# Minibinder designs against methylmalonyl-CoA epimerase

The target was a bacterial methylmalonyl-CoA epimerase: MKAKKIDHICIAVKNLSQAREIYENTLGLDLAAEYVAESEKIKVARYYLGEVALELMESTTPDGDVARFIEKKGEGVFLISYLVDDVDDALGELREKGEKTIDEKPRELMGNRYAFIMPPTRTCGVLTEIIEGDFNPGK

The starting minibinder was: SNRLEAVKKASAGYSEEGQKEPLIEFLKVLAKENVIPISKEQLEEKRKRYSLESLIELIEEILDYQ

Co-folded model of the target and the binder:
């Protein structure tokens, strides 16, 4: 597998509206999209900065992974996502190398396939995701 | 760890599936404690694909991080 670029960085936040004001006013970011990903129990504000997207994520439920992250670690970088050519092929290559990934099969959101591969316990505290295709909501 | 050894002991002598079931439940608990987002579908995939040994190794990896 080869990571081609950082596709996006997700930041876990307690309150999406308040976080948006900070990022939009302080860094001058323009909101590209705001959406709910029910399968991941998150509400997302997405911005584009050069080749990388930034996502602010608020949990929609008290038991979601983002809510649990904040409870244990506070607000902060939740994950970094890397663009790959094919998520199934990447998972297969990792399996052949003996890697035990979080996801055995791709997930799907809005037509794009992705997978969580390396947990924070193996990646210096930052969850690693891979994603394929062009996921560009609001572009 | 004492928690893993207790799980292994409680299911000793069961079928392979009988031994995997409590290990999968233990993995689910450990994932929540360590903020590892393993879905129900992905736990089922691990049940299908992993040997008992591989599942124990994964659990040991997480426990060693703590």
């Amino acid at each position: 597998m080869k990571a081609k670029k950082i596709d996006h960085i997700c930041i876990a936040v307690k309150n999406l509206s308040q976080a948006r004001e900070i990022y939009e006013n302080t860094l001058g970011l323009d909101l590209a999209a705001e959406y709910v990903a029910e399968s991941e129990k998150i509400k997302v504000a997405r911005y584009y900065l050069g080749e990388v997207a930034l996502e602010l994520m608020e949990s929609t439920t008290p038991d979601g992974d983002v809510a649990r992250f904040i409870e244990k670690k506070g607000e902060g970088v939740f994950l970094i996502s890397y663009l790959v050519d094919d998520v199934d092929d990447a998972l297969g290559e990792l399996r052949e190398k003996g890697e035990k990934t979080i996801d055995e099969k791709p997930r799907e959101l809005m037509g794009n396939r992705y997978a969580f591969i390396m947990p924070p316990t193996r990646t210096c505290g930052v969850l690693t995701e891979i994603i394929e295709g062009d996921f560009n909501p609001g572009k | 760890s004492n928690r893993l050894e207790a799980v292994k002991k409680a299911s000793a002598g069961y079928s392979e599936e009988g031994q995997k079931e409590p290990l999968i439940e233990f993995l689910k608990v450990l994932a929540k404690e360590n903020v590892i987002p393993i879905s129900k579908e992905q736990l089922e995939e691990k049940r299908k694909r992993y040997s008992l040994e591989s599942l124990i190794e994964l659990i040991e990896e997480i426990l060693d991080y703590q």

Every structure and binding outcome here came from computation, not from experiment.

## Helices 3 and 4 and the nearby loops

Design 1 carried K46→A, Y50→Q and S54→Y. My guess from the modelling was that they greatly weakened binding. Binder K46 in helix 3 had formed a salt bridge with target E104 and hydrogen bonds to the target backbone at T101 and I102. Binder Y50, in the next loop, had also bonded to E104. No reliable placement emerged, plausibly because the shorter side chains could not maintain this network, though the bulky Y54 may have contributed.

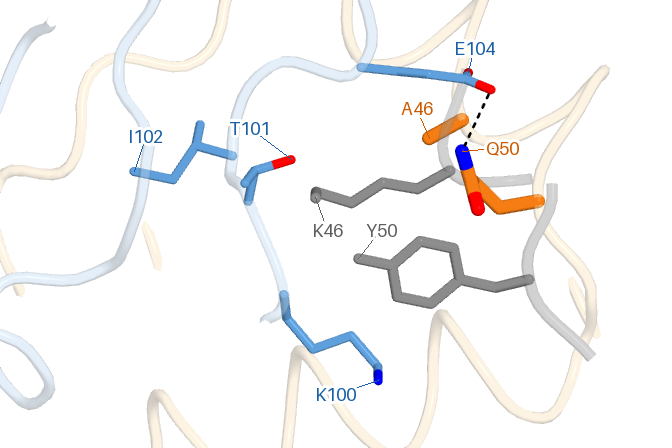
Y50→Q and K46→A are shown near target K100, T101, I102 and E104, with old side chains gray, new ones orange and target residues blue. Dashes in these pictures mark polar contacts in a single prediction; only those that persist from model to model count as bonds in the text.

Design 2 made V35→I and R47→K in the starting sequence. Put simply, the binder was predicted to stick about as before. In its loop, I35 kept valine's packing against target F69 and K72 and also reached K73, to no evident benefit. Neither side chain at binder position 47 made lasting contact. The starting sequence remained the working design.

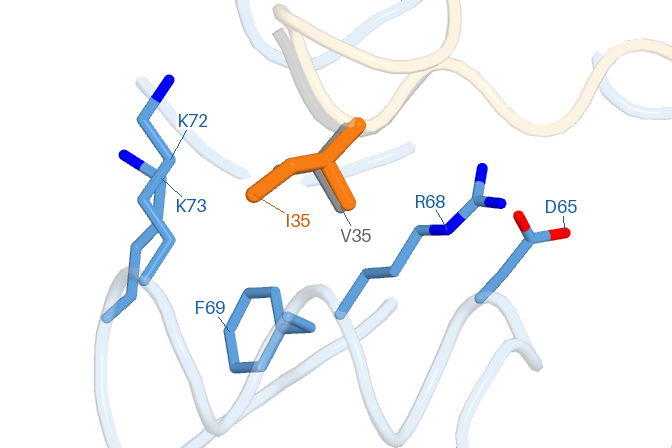
V35→I is shown near target F69, K72 and K73.

Design 3 placed E61→P and Y65→W in helix 4. In this binder, the pair sharply reduced predicted binding. Binder E61 had paired with target R122, and binder Y65 had rested against target T121, but the variant had no dependable pose. Proline lacks the backbone hydrogen that a helix needs, making it the likelier culprit.

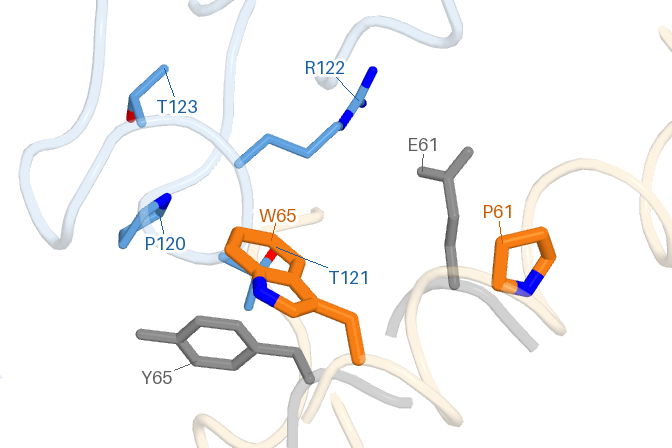
Y65→W and E61→P are overlaid on the earlier pose near target P120, T121 and R122.

Design 4 carried Q42→A and Q66→N. Compared with the working design, it showed a gain in predicted affinity. Binder Q42 in helix 3 had lain against target D103 and bonded to the backbone of E104 and K105, whereas alanine only grazed that loop. Binder position 66 made no lasting contact either way. The contacts did not explain the gain. Both replacements entered the working design.

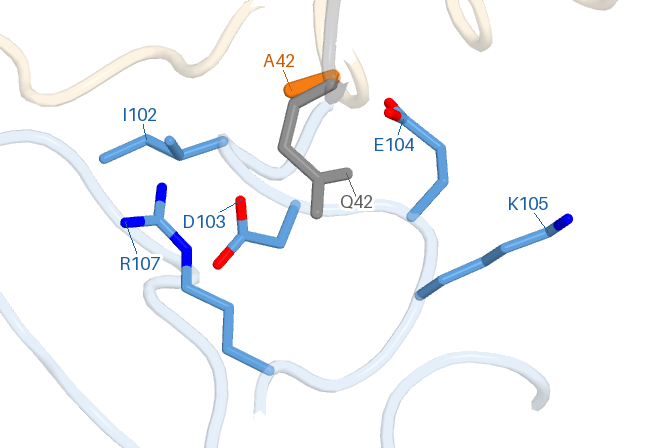
Q42→A is shown near target I102, D103, E104 and K105.

Design 5 combined P37→D and K46→R. My reading of the prediction was that binding became much weaker. The binder's loop residue P37 had nestled against target I102, F116 and L127, a hydrophobic patch poorly suited to a charged aspartate. Arginine kept the charge of binder K46 but may not have fitted its hydrogen bonds. With no trustworthy pose, either replacement could have been responsible.

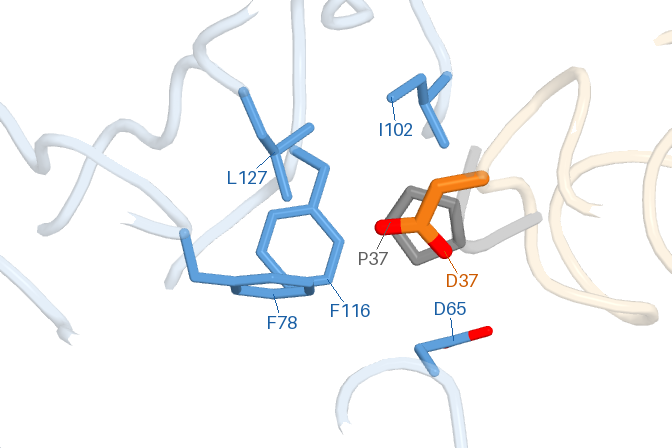
P37→D is overlaid on the earlier pose near target D65, I102, F116 and L127.

Design 6 put E41→N, E45→K and R49→P into helix 3. Put simply, it was expected to stick far less tightly, and it found no convincing placement. Binder E41 had made no steady contact, but E45 had formed a salt bridge with target K105, which a lysine would tend to repel. Proline removed a positive charge near target R95 and K105 but may have distorted the helix.

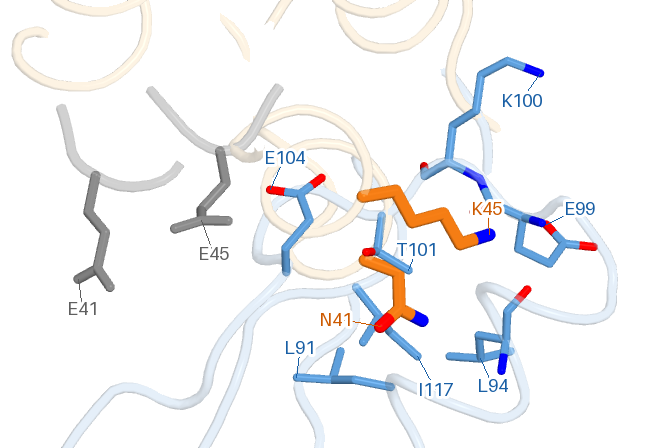
E45→K and E41→N are overlaid on the earlier pose, with target E99, K100, T101 and E104 drawn.

## The loop after helix 2 and the target's K100–K105 stretch

Design 7 introduced V35→G and S54→D. In this binder, they boosted predicted binding. Binder D54 in helix 4 formed a salt bridge with target K100, which serine had only brushed. Glycine gave up valine's packing against target R68 and F69, while binder K32 traded its proximity to the like-charged R68 for a salt bridge with target D65. Better charge pairing and a freer loop may both have helped, and both replacements were carried forward.

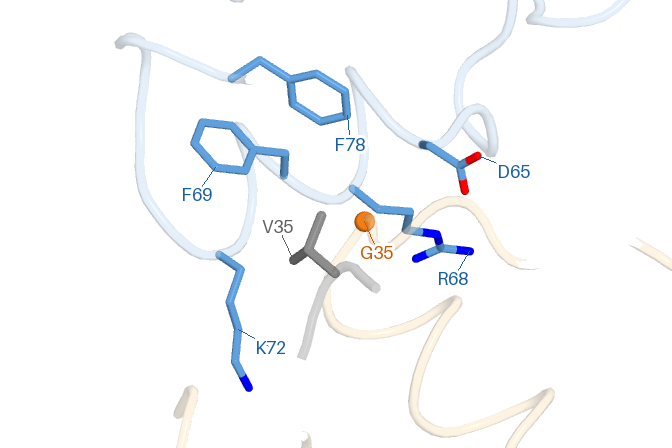
V35→G is shown near target D65, R68, F69 and F78.

Design 8 carried I36→M and E45→Y. Relative to the working design, it lost predicted affinity. Methionine kept the binder loop against target I102 and P120 and added P119. Tyrosine still lay against target E104 but, being uncharged, lost the salt bridge to K105. The bridge from binder K32 to target D65 also disappeared, so lost charge pairing may have outweighed the extra packing.

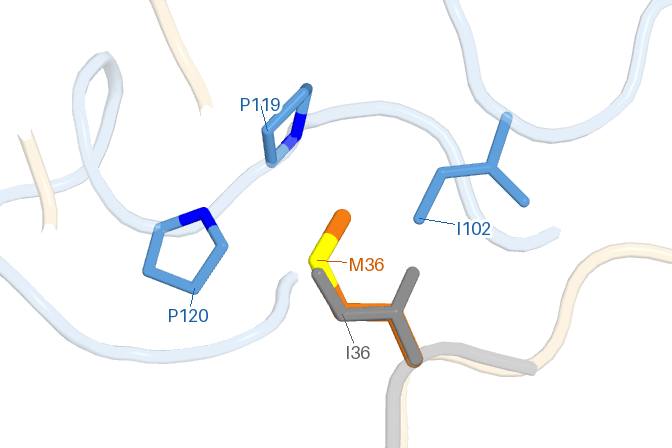
I36→M is shown near target I102, P119 and P120.

Design 9 combined A42→E, Y50→E and E57→D. My guess from the computation was that they weakened binding severely. No reliable pose was available, but binder positions 42 and 50 had both faced target E104, which could have repelled the new glutamates. The shorter aspartate may also have lost the salt bridge from binder E57 to target K100.

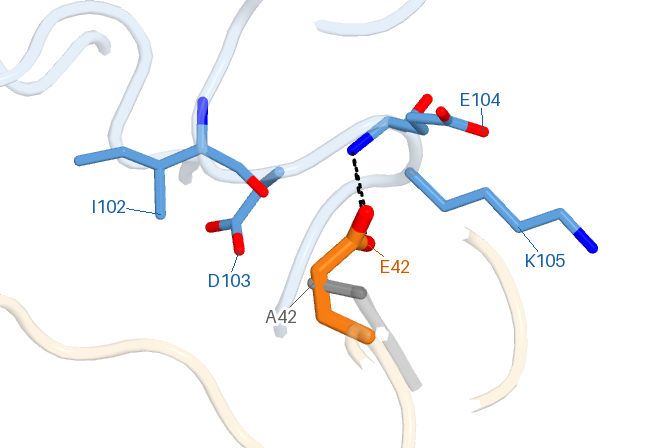
A42→E is shown near target D103, E104 and K105.

Design 10 made D54→I and E57→D in helix 4. Put simply, the modelled binder stuck less tightly. Both original side chains had formed salt bridges with target K100. Isoleucine kept only the packing, and the shorter D57 scarcely reached the lysine. Binder E61 paired with K100 instead, apparently too little compensation, while binder L58 and I62 lost contact with target P119.

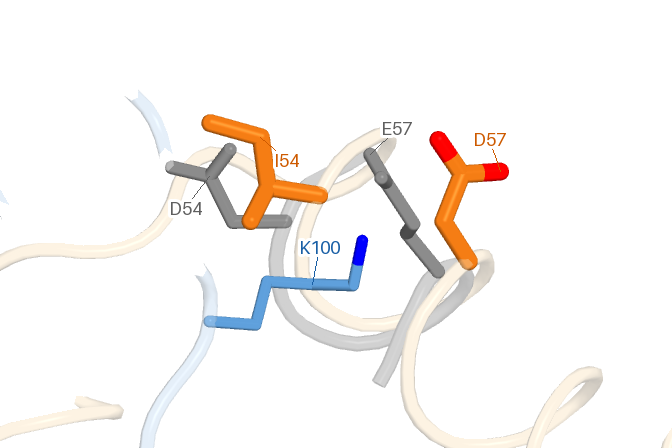
D54→I and E57→D are shown near target K100.

Design 11 restored starting residues through G35→V and N66→Q. In this binder, they reduced computed binding. Valine pressed against target D65, R68 and F69, but binder K32 lost its bridge to D65. At the binder's end, glutamine dropped a hydrogen bond that N66 had by then formed with target K72. Either loss could have mattered.

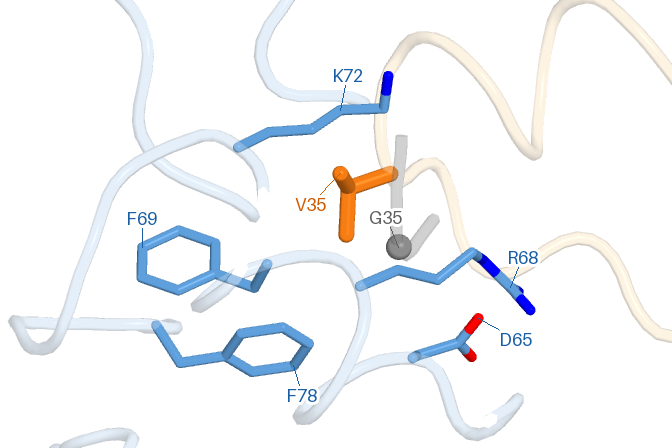
G35→V is shown near target D65, R68, F69 and K72.

Design 12 paired G35→V with A42→Q. Against the working design, it showed a large loss of predicted affinity. Glutamine recovered its hydrogen bonds to the target backbone at E104 and K105, and valine its packing against target R68 and F69, while binder K32 again lost its salt bridge. The steeper fall than in design 11, together with design 4, suggested that alanine suited position 42 despite touching less.

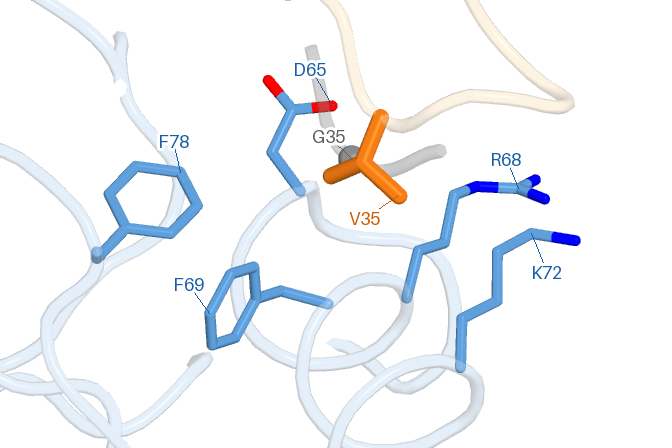
G35→V is shown with target R68, F69 and F78.

## The target's F116 patch and P119–G125 loop

Design 13 carried P37→M and I62→V. My expectation from the model was much weaker binding. Methionine kept the backbone hydrogen bond to target R107 and the contacts with D65 and F116, but exchanged L127 for F78. In binder helix 4, the smaller V62 no longer reached target P119. Losing proline's rigidity, the packing at position 62, or both could have accounted for the drop.

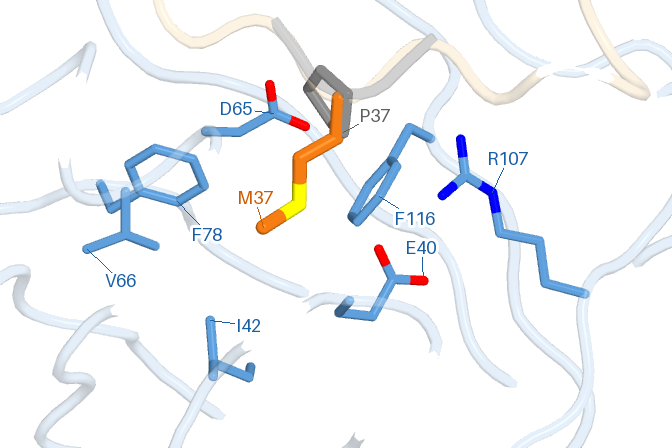
P37→M is shown near target D65, F78, R107 and F116.

Design 14 introduced S39→T, D64→A and Y65→W. Put simply, they were predicted to make the binder stick more tightly. In helix 4, W65 kept tyrosine's contacts with target K73 and P120, spread onto F69 and T121, and hydrogen-bonded to the backbone of G125, as suited a broad ring with an NH donor. The binder's loop residue T39 settled against target R107, while position 64 still only skimmed target T121. Tryptophan looked the likeliest contributor, though it was not tested alone. All three replacements joined the working design.

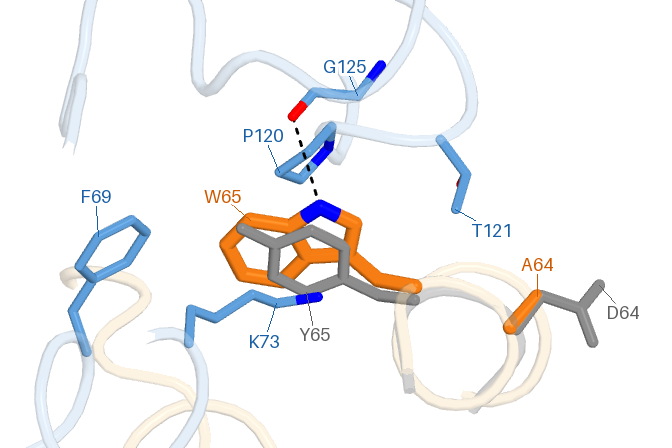
Y65→W and D64→A are shown near target F69, K73, P120, T121 and G125.

## The binder loops at positions 50 and 35

Design 15 combined R49→T and Y50→W. In this binder, they greatly reduced predicted binding. Threonine removed a positive charge near target R95 and K105 but made no lasting contact itself. Tryptophan retained the contacts with target K100 and E104, yet lost the hydrogen bond to the T101 backbone that tyrosine had gained in design 14. Binder E57 also lost its bridge to target K100. Any relief from repulsion was apparently outweighed.

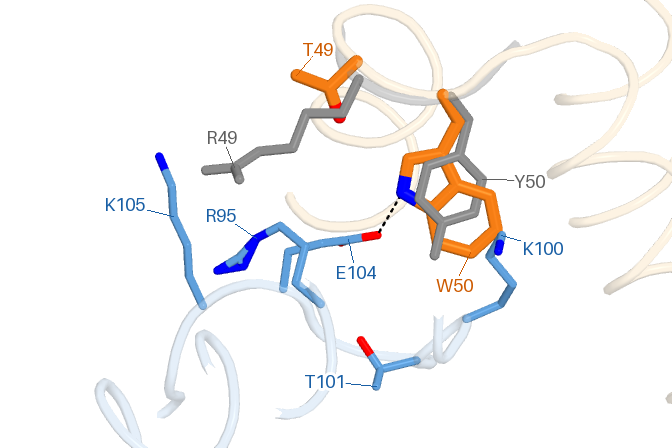
Y50→W and R49→T are shown near target R95, K100, T101, E104 and K105.

Design 16 carried Y14→M and Y50→W. Compared with the working design, it showed a loss of computed affinity. Binder position 14 had no steady contact before or after, while W50 again missed the target T101 backbone and binder E57 again lost its salt bridge. The repetition suggested that tyrosine's hydroxyl and smaller ring fitted this site better.

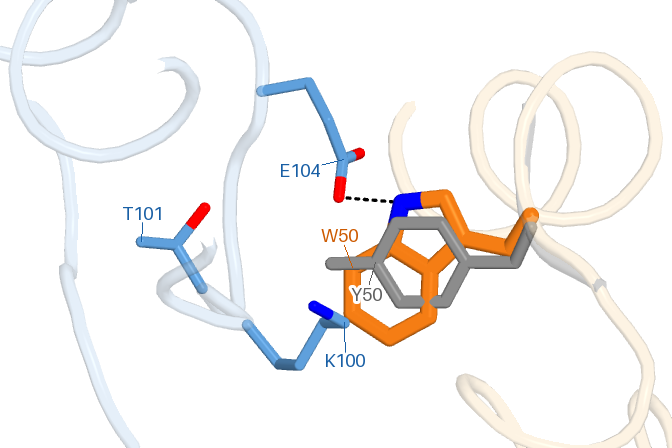
Y50→W is shown near target K100, T101 and E104.

Design 17 combined K8→R, G35→V and N66→Q. My guess from the prediction was that they weakened binding greatly. Binder position 8 in helix 1 stayed out of the interface, and Q66 lost a faint contact with target K72 and K73. Valine again leaned on target D65, R68 and F69, while binder P37 slipped off target D65 and F78, and binder T39 off target R107. This hinted that valine gained its contacts at the expense of the rest of the loop.

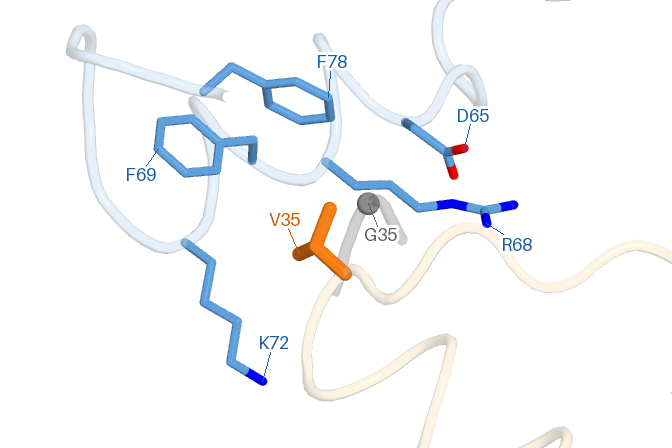
G35→V is shown beside target D65, R68, F69 and F78.

## The whole interface

Design 14 was the best overall, with predicted binding far stronger than at the start. It carried V35→G, S39→T, Q42→A, S54→D, D64→A, Y65→W and Q66→N.

Its sequence was: SNRLEAVKKASAGYSEEGQKEPLIEFLKVLAKENGIPITKEALEEKRKRYSLEDLIELIEEILAWN

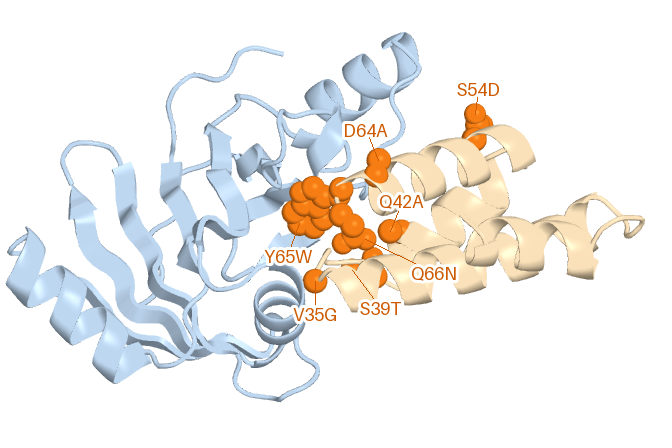
The final complex is shown with the target pale blue, the binder pale orange and side chains that differ from the start as orange spheres.

The predictions favored a binder that matched the charges along the target's K100–K105 loop: binder D54 and E57 for K100, K46 for E104, and E45 for K105. Binder K46 and Y50 also hydrogen-bonded to that loop's backbone. Elsewhere they favored hydrophobic packing, with binder I36 on target I102, a rigid P37 against target F78, F116 and L127, binder L58 and I62 on target P119, and a broad W65 spanning target F69, K73, P120 and T121. Small residues were preferred at binder positions 35 and 42, even though larger ones touched more of the target.

The predictions disfavored designs with proline in helix 3 or 4, acidic residues at binder positions 37, 42 or 50, tryptophan at 50, or broken salt bridges to target K100, E104 or K105. Because every design changed several residues together, these preferences for individual positions remained inferences.